Client: A phenylalanine sits on a helix of my target, flanked by glutamates, a leucine and a lysine. How does a binder fit around it? The target is Rof, a transcriptional antiterminator from Pseudomonadota.

Target sequence: MNDAAYQPISCVSHERLEFAVLKRQWLNINVKQGEHAGRHRLLPLDVYAREGVEWLEAQTDAGEKLTFRLDWLSF

Starting 90-residue minibinder: SPISRRSLRRLIRYAARELRKIKDKEEVRKVAEMRMQRVLDVIEEVTEDEKKIKEYKEFVREGYARVLVRVIAAIENGEEAEEEEEEEED

Here is the predicted structure of the unmutated complex.
């Protein structure tokens, strides 16, 4: 029985995502669960919070824009 | 990539979350300095306008200074550091 409540990620991980947005830097990110579970090469576009959950908006190497919960990411 | 005060404020807030967990004043100062310097370096890397570089660096230094003061004070008084309220900007 998994609790779906969001768990904040580390400061270091937040920093890496924010820096990647600012530098326009592609990252190899593993999505641990959800619709897009799997390994991705992503270009971070924005990091934001909404109603206590933090999100990454990113572009795939195919050009598609997707949104990911930060606590489902490994990188 | 355009830097904004909003993105810089988020970086400061994330660092503050980590700093509030540290109970040793010397370690707080060291970690804060390290995190701040990384942000200052990125500002220089991605910004060409010297005036904007100075503006953004000042914003970051002031933000980290406020966080550091509150965290250190809480440690010295045996109290829990409280999160600072930040202004939103367009």
């Amino acid at each position: 029985m998994n609790d779906a409540a969001y768990q904040p990620i580390s400061c270091v991980s937040h920093e890496r995502l924010e820096f990647a947005v600012l530098k326009r830097q592609w990252l190899n990110i593993n999505v641990k669960q959800g619709e897009h579970a799997g390994r991705h090469r992503l270009l971070p576009l924005d990091v934001y919070a909404r109603e206590g959950v933090e999100w990454l908006e990113a572009q795939t190497d195919a050009g598609e824009k997707l949104t990911f919960r930060l606590d489902w990411l490994s990188f | 990539s355009p830097i904004s005060r909003r993105s810089l404020r988020r970086l400061i807030r994330y660092a503050a979350r980590e700093l509030r967990k540290i109970k040793d004043k010397e370690e707080v100062r060291k970690v804060a300095e390290m995190r701040m310097q990384r942000v200052l370096d990125v500002i220089e890397e991605v910004t060409e306008d010297e005036k904007k570089i100075k503006e953004y660096k000042e914003f970051v230094r002031e933000g980290y200074a406020r966080v550091l003061v509150r965290v250190i004070a809480a440690i010295e008084n045996g109290e829990e550091a409280e999160e600072e309220e930040e202004e939103e900007e367009d």

Consultant: That is the target's F19, near E15, E18, L22 and K23. The binder lays its first two helices across this patch. All structures and outcomes here are computed predictions, not measurements. Each step edits the baseline, the highest-ranking binder up to that point.

Client: Take V39I first. The binder's V39, in helix 2, rests against target F19.

Consultant: It is predicted to impair binding severely, and the model can no longer place the binder reliably. Isoleucine is just one carbon larger, so there may be little spare room beside the ring. The start remains the baseline.

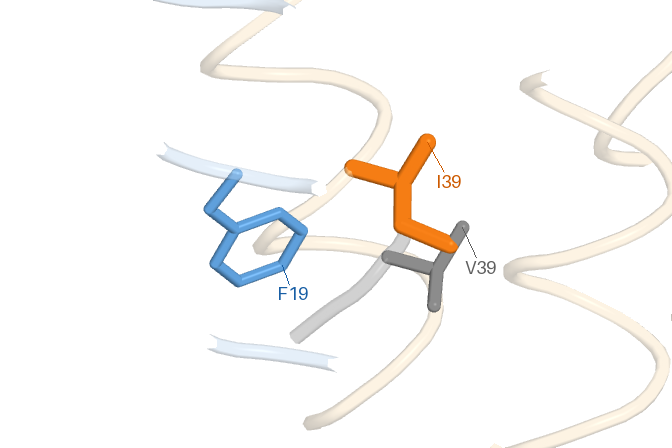
V39I beside target F19, with the old side chain gray, the new one orange and target residues blue. Dashes in these pictures mark polar contacts in a single prediction; a bond that most other predictions lack is treated as absent in the text.

Client: What about S1P, Y14E, R17M and R38Y? S1 has no steady partner. In helix 1, Y14 lies against target H14 and E18, and R17 pairs with target E54. R38, in helix 2, pairs with target E15 and touches F19.

Consultant: The variant ranks far lower, with no dependable placement, and is dropped. Removing two positive charges and adding a negative one probably suits this acidic surface poorly, though no single edit can be blamed.

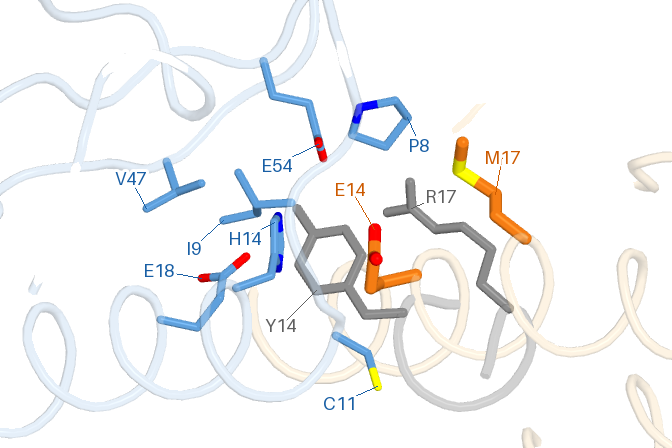
Y14E and R17M with target P8, I9, C11, H14, E18, V47 and E54.

Client: And R17V with R38S, replacing the arginines that reach target E54 and E15?

Consultant: This is expected to be a much weaker binder, so the baseline stands. Its position on the target is uncertain. Neither short, neutral side chain can form a salt bridge, a plausible cause.

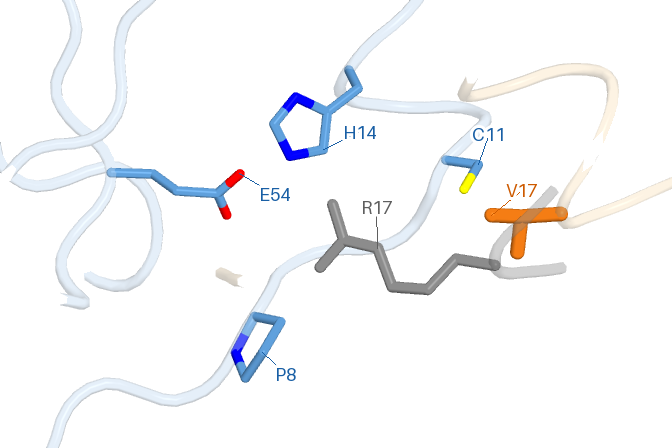
R17V with target P8, C11, H14 and E54.

Client: Next, E45W and E55R. E45, in helix 2, forms a salt bridge with target K23. E55, in helix 3, has no regular contact.

Consultant: The pair is predicted to improve binding and becomes the baseline. W45 leans on K23 without the charge pairing, while R55 stays clear of the target. Binder Y14 gains contact with target I9 and a hydrogen bond to E54. That may help, but neither edit can be credited alone.

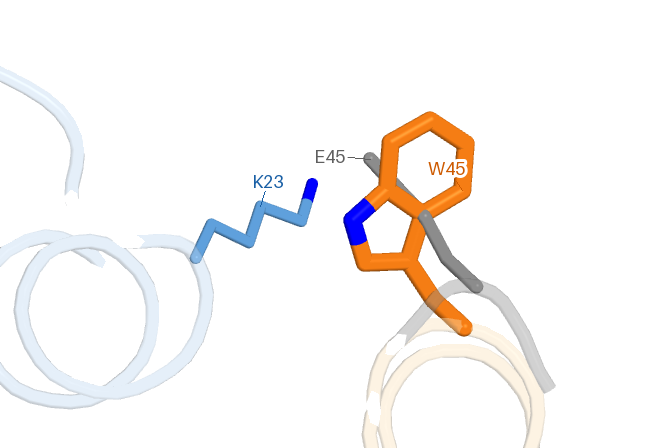
E45W next to target K23.

Client: How does R38K fare? The arginine lies along target E15 and F19 and pairs with E15.

Consultant: It is predicted to be strongly deleterious and is discarded. Lysine keeps the salt bridge and the F19 contact but no longer packs against E15. Charge alone seems insufficient; arginine's longer reach and broad, flat tip may matter.

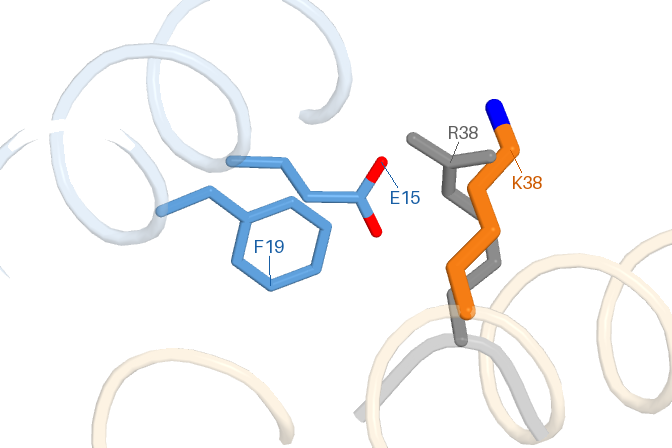
R38K with target E15 and F19.

Client: Now R10D, Y14Q, R35L and V46R. R10, in helix 1, pairs with target E18 and D46 and bonds to V47's backbone. Y14 hydrogen-bonds to target Y6 and E54. In helix 2, R35 pairs with target E15, and V46 touches target L22 and K23.

Consultant: Together they rank far lower, yield no trustworthy complex and are set aside. D10 would face acids and R46 a lysine, so repulsion is plausible, on top of the lost bonds.

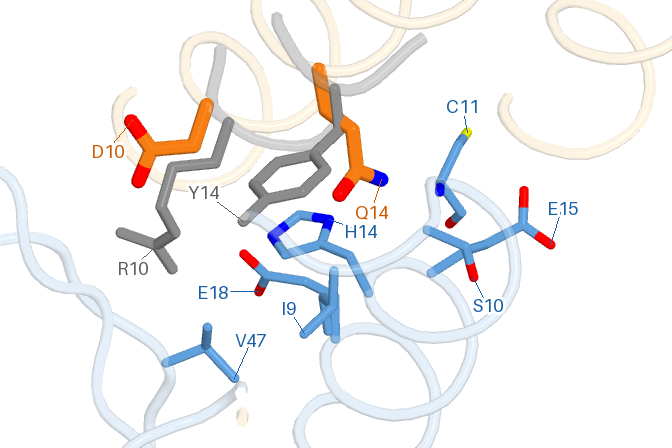
Y14Q and R10D, overlaid on the earlier pose, with target I9, S10, C11, H14, E15, E18 and V47.

Client: What of L11M? This helix 1 leucine touches target H14, E15, E18 and F19.

Consultant: It is expected to be a stronger binder and is carried forward. M11 touches only E18 and F19, but its flexible, unbranched chain may fit there more easily. Binder Y14 also reaches target C11, and the binder's tail meets target A49 and E51.

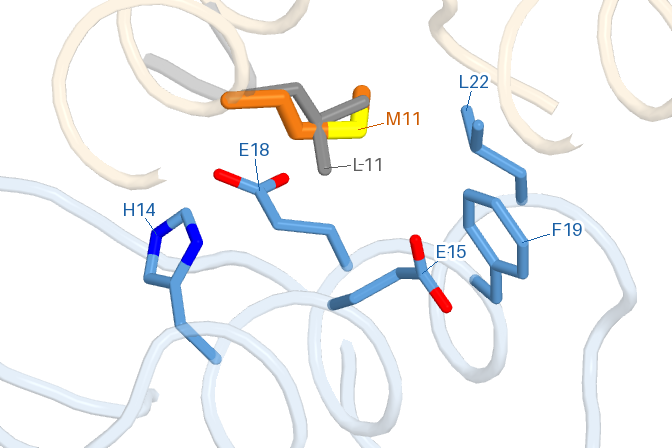
L11M with target H14, E15, E18, F19 and L22.

Client: Then I3F with R35L? I3, in the opening loop, touches target L22, and R35 pairs with target E15.

Consultant: Predicted binding falls sharply, and the baseline is unchanged. No clear binding arrangement emerges. Leucine cannot pair with E15, and phenylalanine may be too bulky beside L22; either could be responsible.

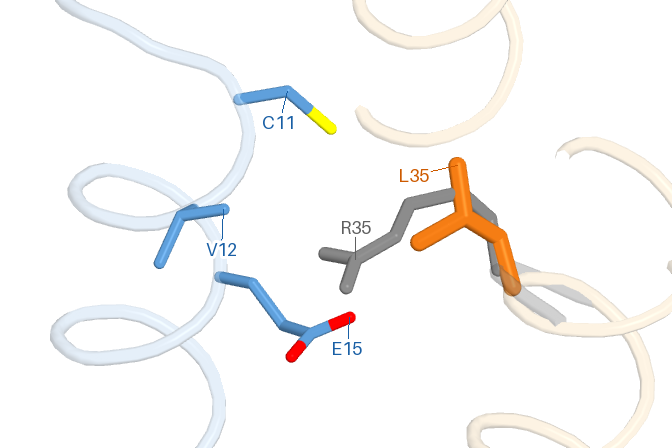
R35L, overlaid on the earlier pose, with target C11, V12 and E15.

Client: Consider M11L and E18D. M11 sits against target E18 and F19, while the binder's own E18, in helix 1, touches target C11.

Consultant: This ranks far lower and is not kept. L11 regains target E15 and D18 still touches C11, but binder R17 loses target P8, and the tail loses its hold on A49 and E51. Undoing the methionine probably costs something, and the shorter acid may add to it.

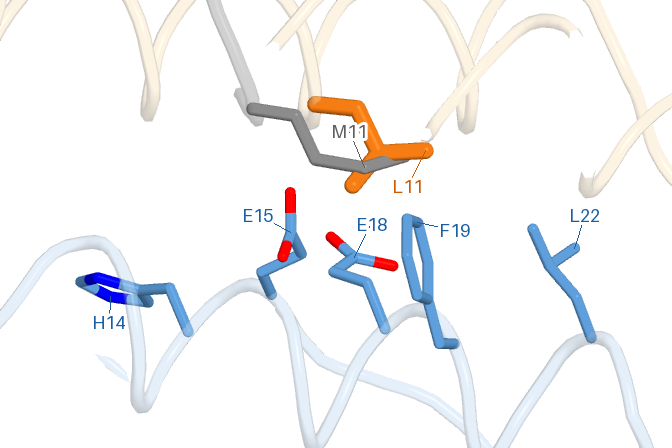
M11L with target H14, E15, E18, F19 and L22.

Client: And S7N? The serine, in helix 1, only grazes target E18.

Consultant: It is predicted to impair binding, so serine stays. N7 brushes target E18 and L22, and binder R10 picks up target Y48. These contacts don't explain the decline.

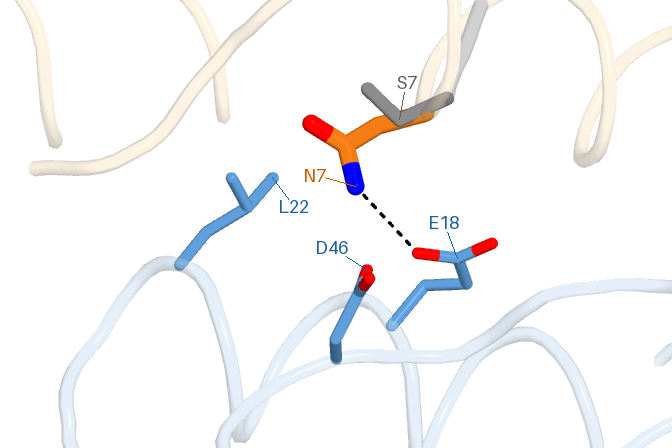
S7N with target E18, L22 and D46.

Client: What about R10L, E86K, E88R and E89F? R10 pairs with target E18 and bonds to V47's backbone. In the tail, E86 has no steady partner, E88 bonds to the backbone of target E51 and G52, and E89 shares a backbone bond with target A49.

Consultant: The expectation is a much weaker binder, with no reliable placement, so it is dropped. Leucine can make neither of R10's polar bonds, a likely cost, though the tail edits may contribute.

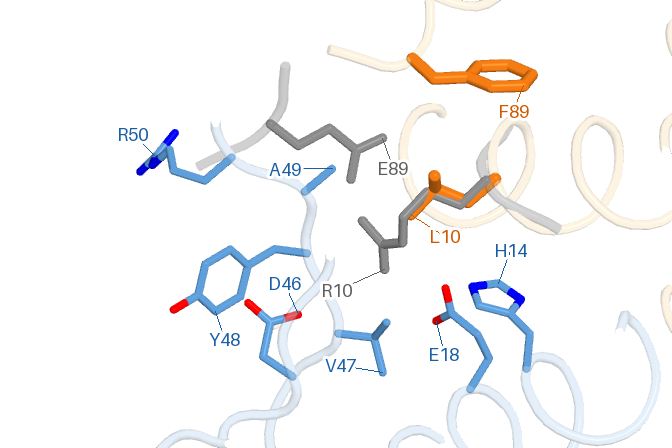
R10L and E89F, overlaid on the earlier pose, with target H14, E18, D46, V47, Y48, A49 and R50.

Client: How about D41N? D41 is in helix 2 and has no lasting contact with the target.

Consultant: It is predicted to be highly deleterious, and D41 is retained. The model cannot settle on a complex, which the contacts don't explain. Perhaps the aspartate steadies its helix or the nearby binder R38.

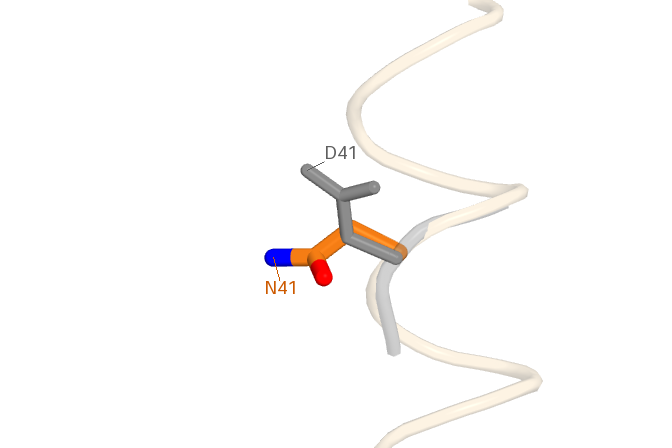
D41N, overlaid on the earlier pose, with no target residue close enough to draw.

Client: Next come I3L, K30A, W45E and E86A. I3 touches target L22 and W45 touches target K23. K30, in helix 2, and E86 have no steady partners.

Consultant: The set is predicted to be beneficial and becomes the baseline. L3 keeps L22, E45 restores the salt bridge with K23, and neither alanine engages the target. The tail's contact with E51 and backbone bond to A49 fade. Credit can't be divided, but tryptophan is evidently not required at 45.

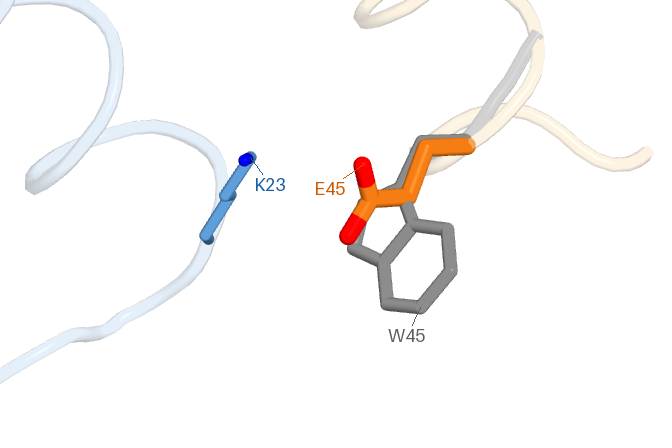
W45E next to target K23.

Client: And E88Q? E88 now just brushes target A49.

Consultant: It is predicted to be neutral, and the baseline stays. Q88 finds no steady partner, suggesting this charge contributes little here.

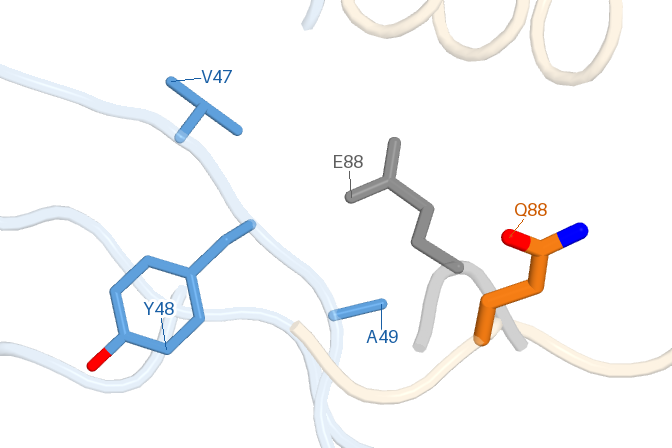
E88Q with target V47, Y48 and A49.

Client: Q37N with E79V? Neither Q37, in helix 2, nor E79, in a loop, has a regular target contact.

Consultant: The variant ranks about level and is not adopted. The replacements also stay off the target, probably why little changes.

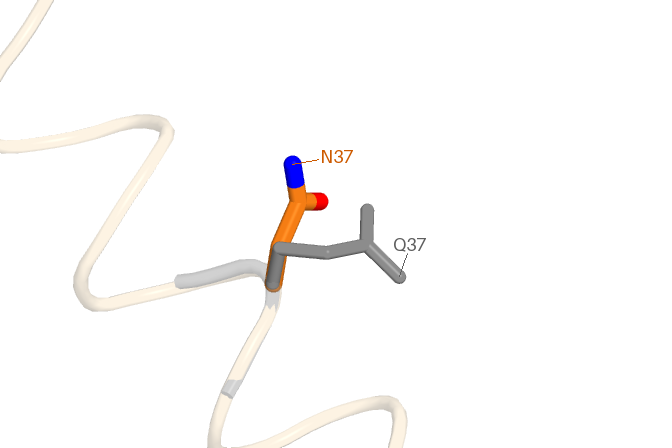
Q37N, with no target residue close enough to draw.

Client: What about E88D and E89N? Both glutamates skim target A49, and E89 also skims Y48.

Consultant: Predicted binding is essentially unchanged, as is the baseline. Neither new residue holds a contact, so these light touches seem dispensable.

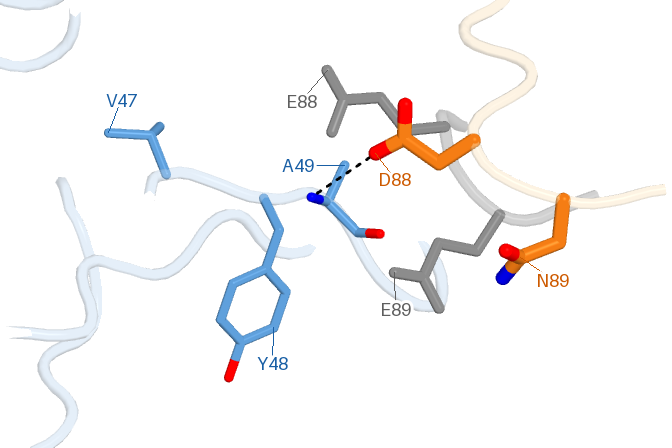
E88D and E89N with target V47, Y48 and A49.

Client: Take P2Y, L3Y, R17Y and R35F. P2 grazes target V21 and L22, L3 rests on L22, R17 touches target P8, and R35 pairs with target E15.

Consultant: These are predicted to impair binding greatly and are not kept. Y2 and Y17 lack steady partners, Y3 only brushes target R24, and F35 trades the salt bridge for contact with target C11. Binder S7 gains a hydrogen bond to target E18 and binder V39 meets target F19, but binder Y14 loses its bond to target Y6. The rings apparently cannot replace what they remove.

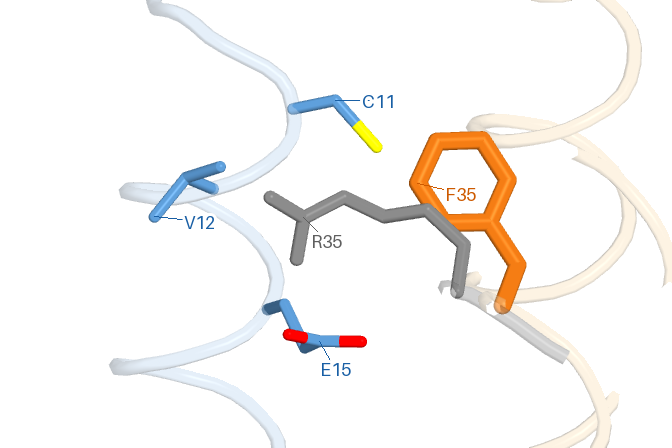
R35F with target C11, V12 and E15.

Client: And R35Y with R38F? Both arginines pair with target E15, and R38 also touches F19.

Consultant: The pair ranks far lower, leaving the baseline in place. Y35 touches target C11 and F38 touches F19, but both salt bridges vanish, as does binder Y14's bond to target Y6. Leaving E15 without a positive partner is the likely cost.

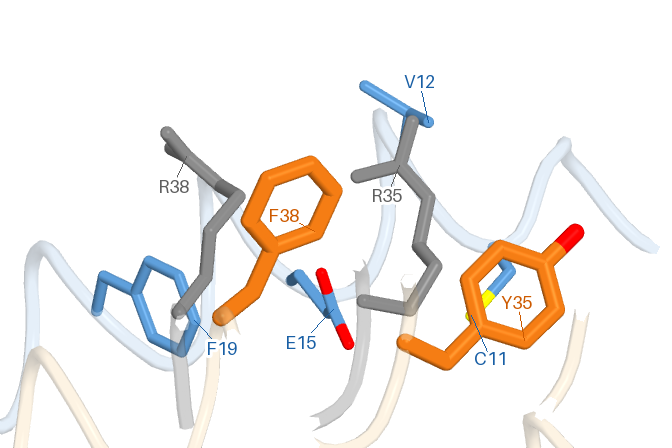
R35Y and R38F with target C11, V12, E15 and F19.

Client: Which design comes out highest overall?

Consultant: The one carrying I3L, L11M, K30A, E55R and E86A, with position 45 back at glutamate. It ranks far higher than the start, and its interface is predicted with confidence.

Final sequence: SPLSRRSLRRMIRYAARELRKIKDKEEVRAVAEMRMQRVLDVIEEVTEDEKKIKRYKEFVREGYARVLVRVIAAIENGEEAEEEEAEEED

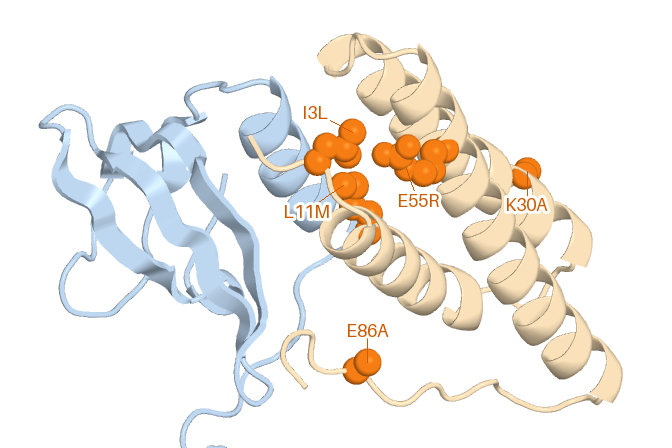
The final complex, with the target pale blue, the binder pale orange and side chains that differ from the start as orange spheres.

Client: So what does this target want from a binder?

Consultant: The predictions favor a snug nonpolar center ringed by complementary charges. Binder M11, V42, V46 and L3 cover the target's F19 and L22, with methionine preferred to leucine at 11 and valine to isoleucine at 39. Around them, binder R35 and R38 pair with target E15, R10 with target E18 and the V47 backbone, and E45 with target K23. Binder Y14 supplies a ring against target I9, C11 and H14, and hydrogen bonds to Y6 and E54.

They disfavor even lysine at 38, and asparagine at 7 or 41. Every variant replacing R10, Y14, R17 or R35 ranks far lower, though always with other edits present, so keeping those is prudent rather than proven. The modest swaps at 37, 79, 88 and 89 are predicted to matter little. Above all, the predictions argue against crowding F19 or trading the arginines that face the target's acids for nonpolar bulk.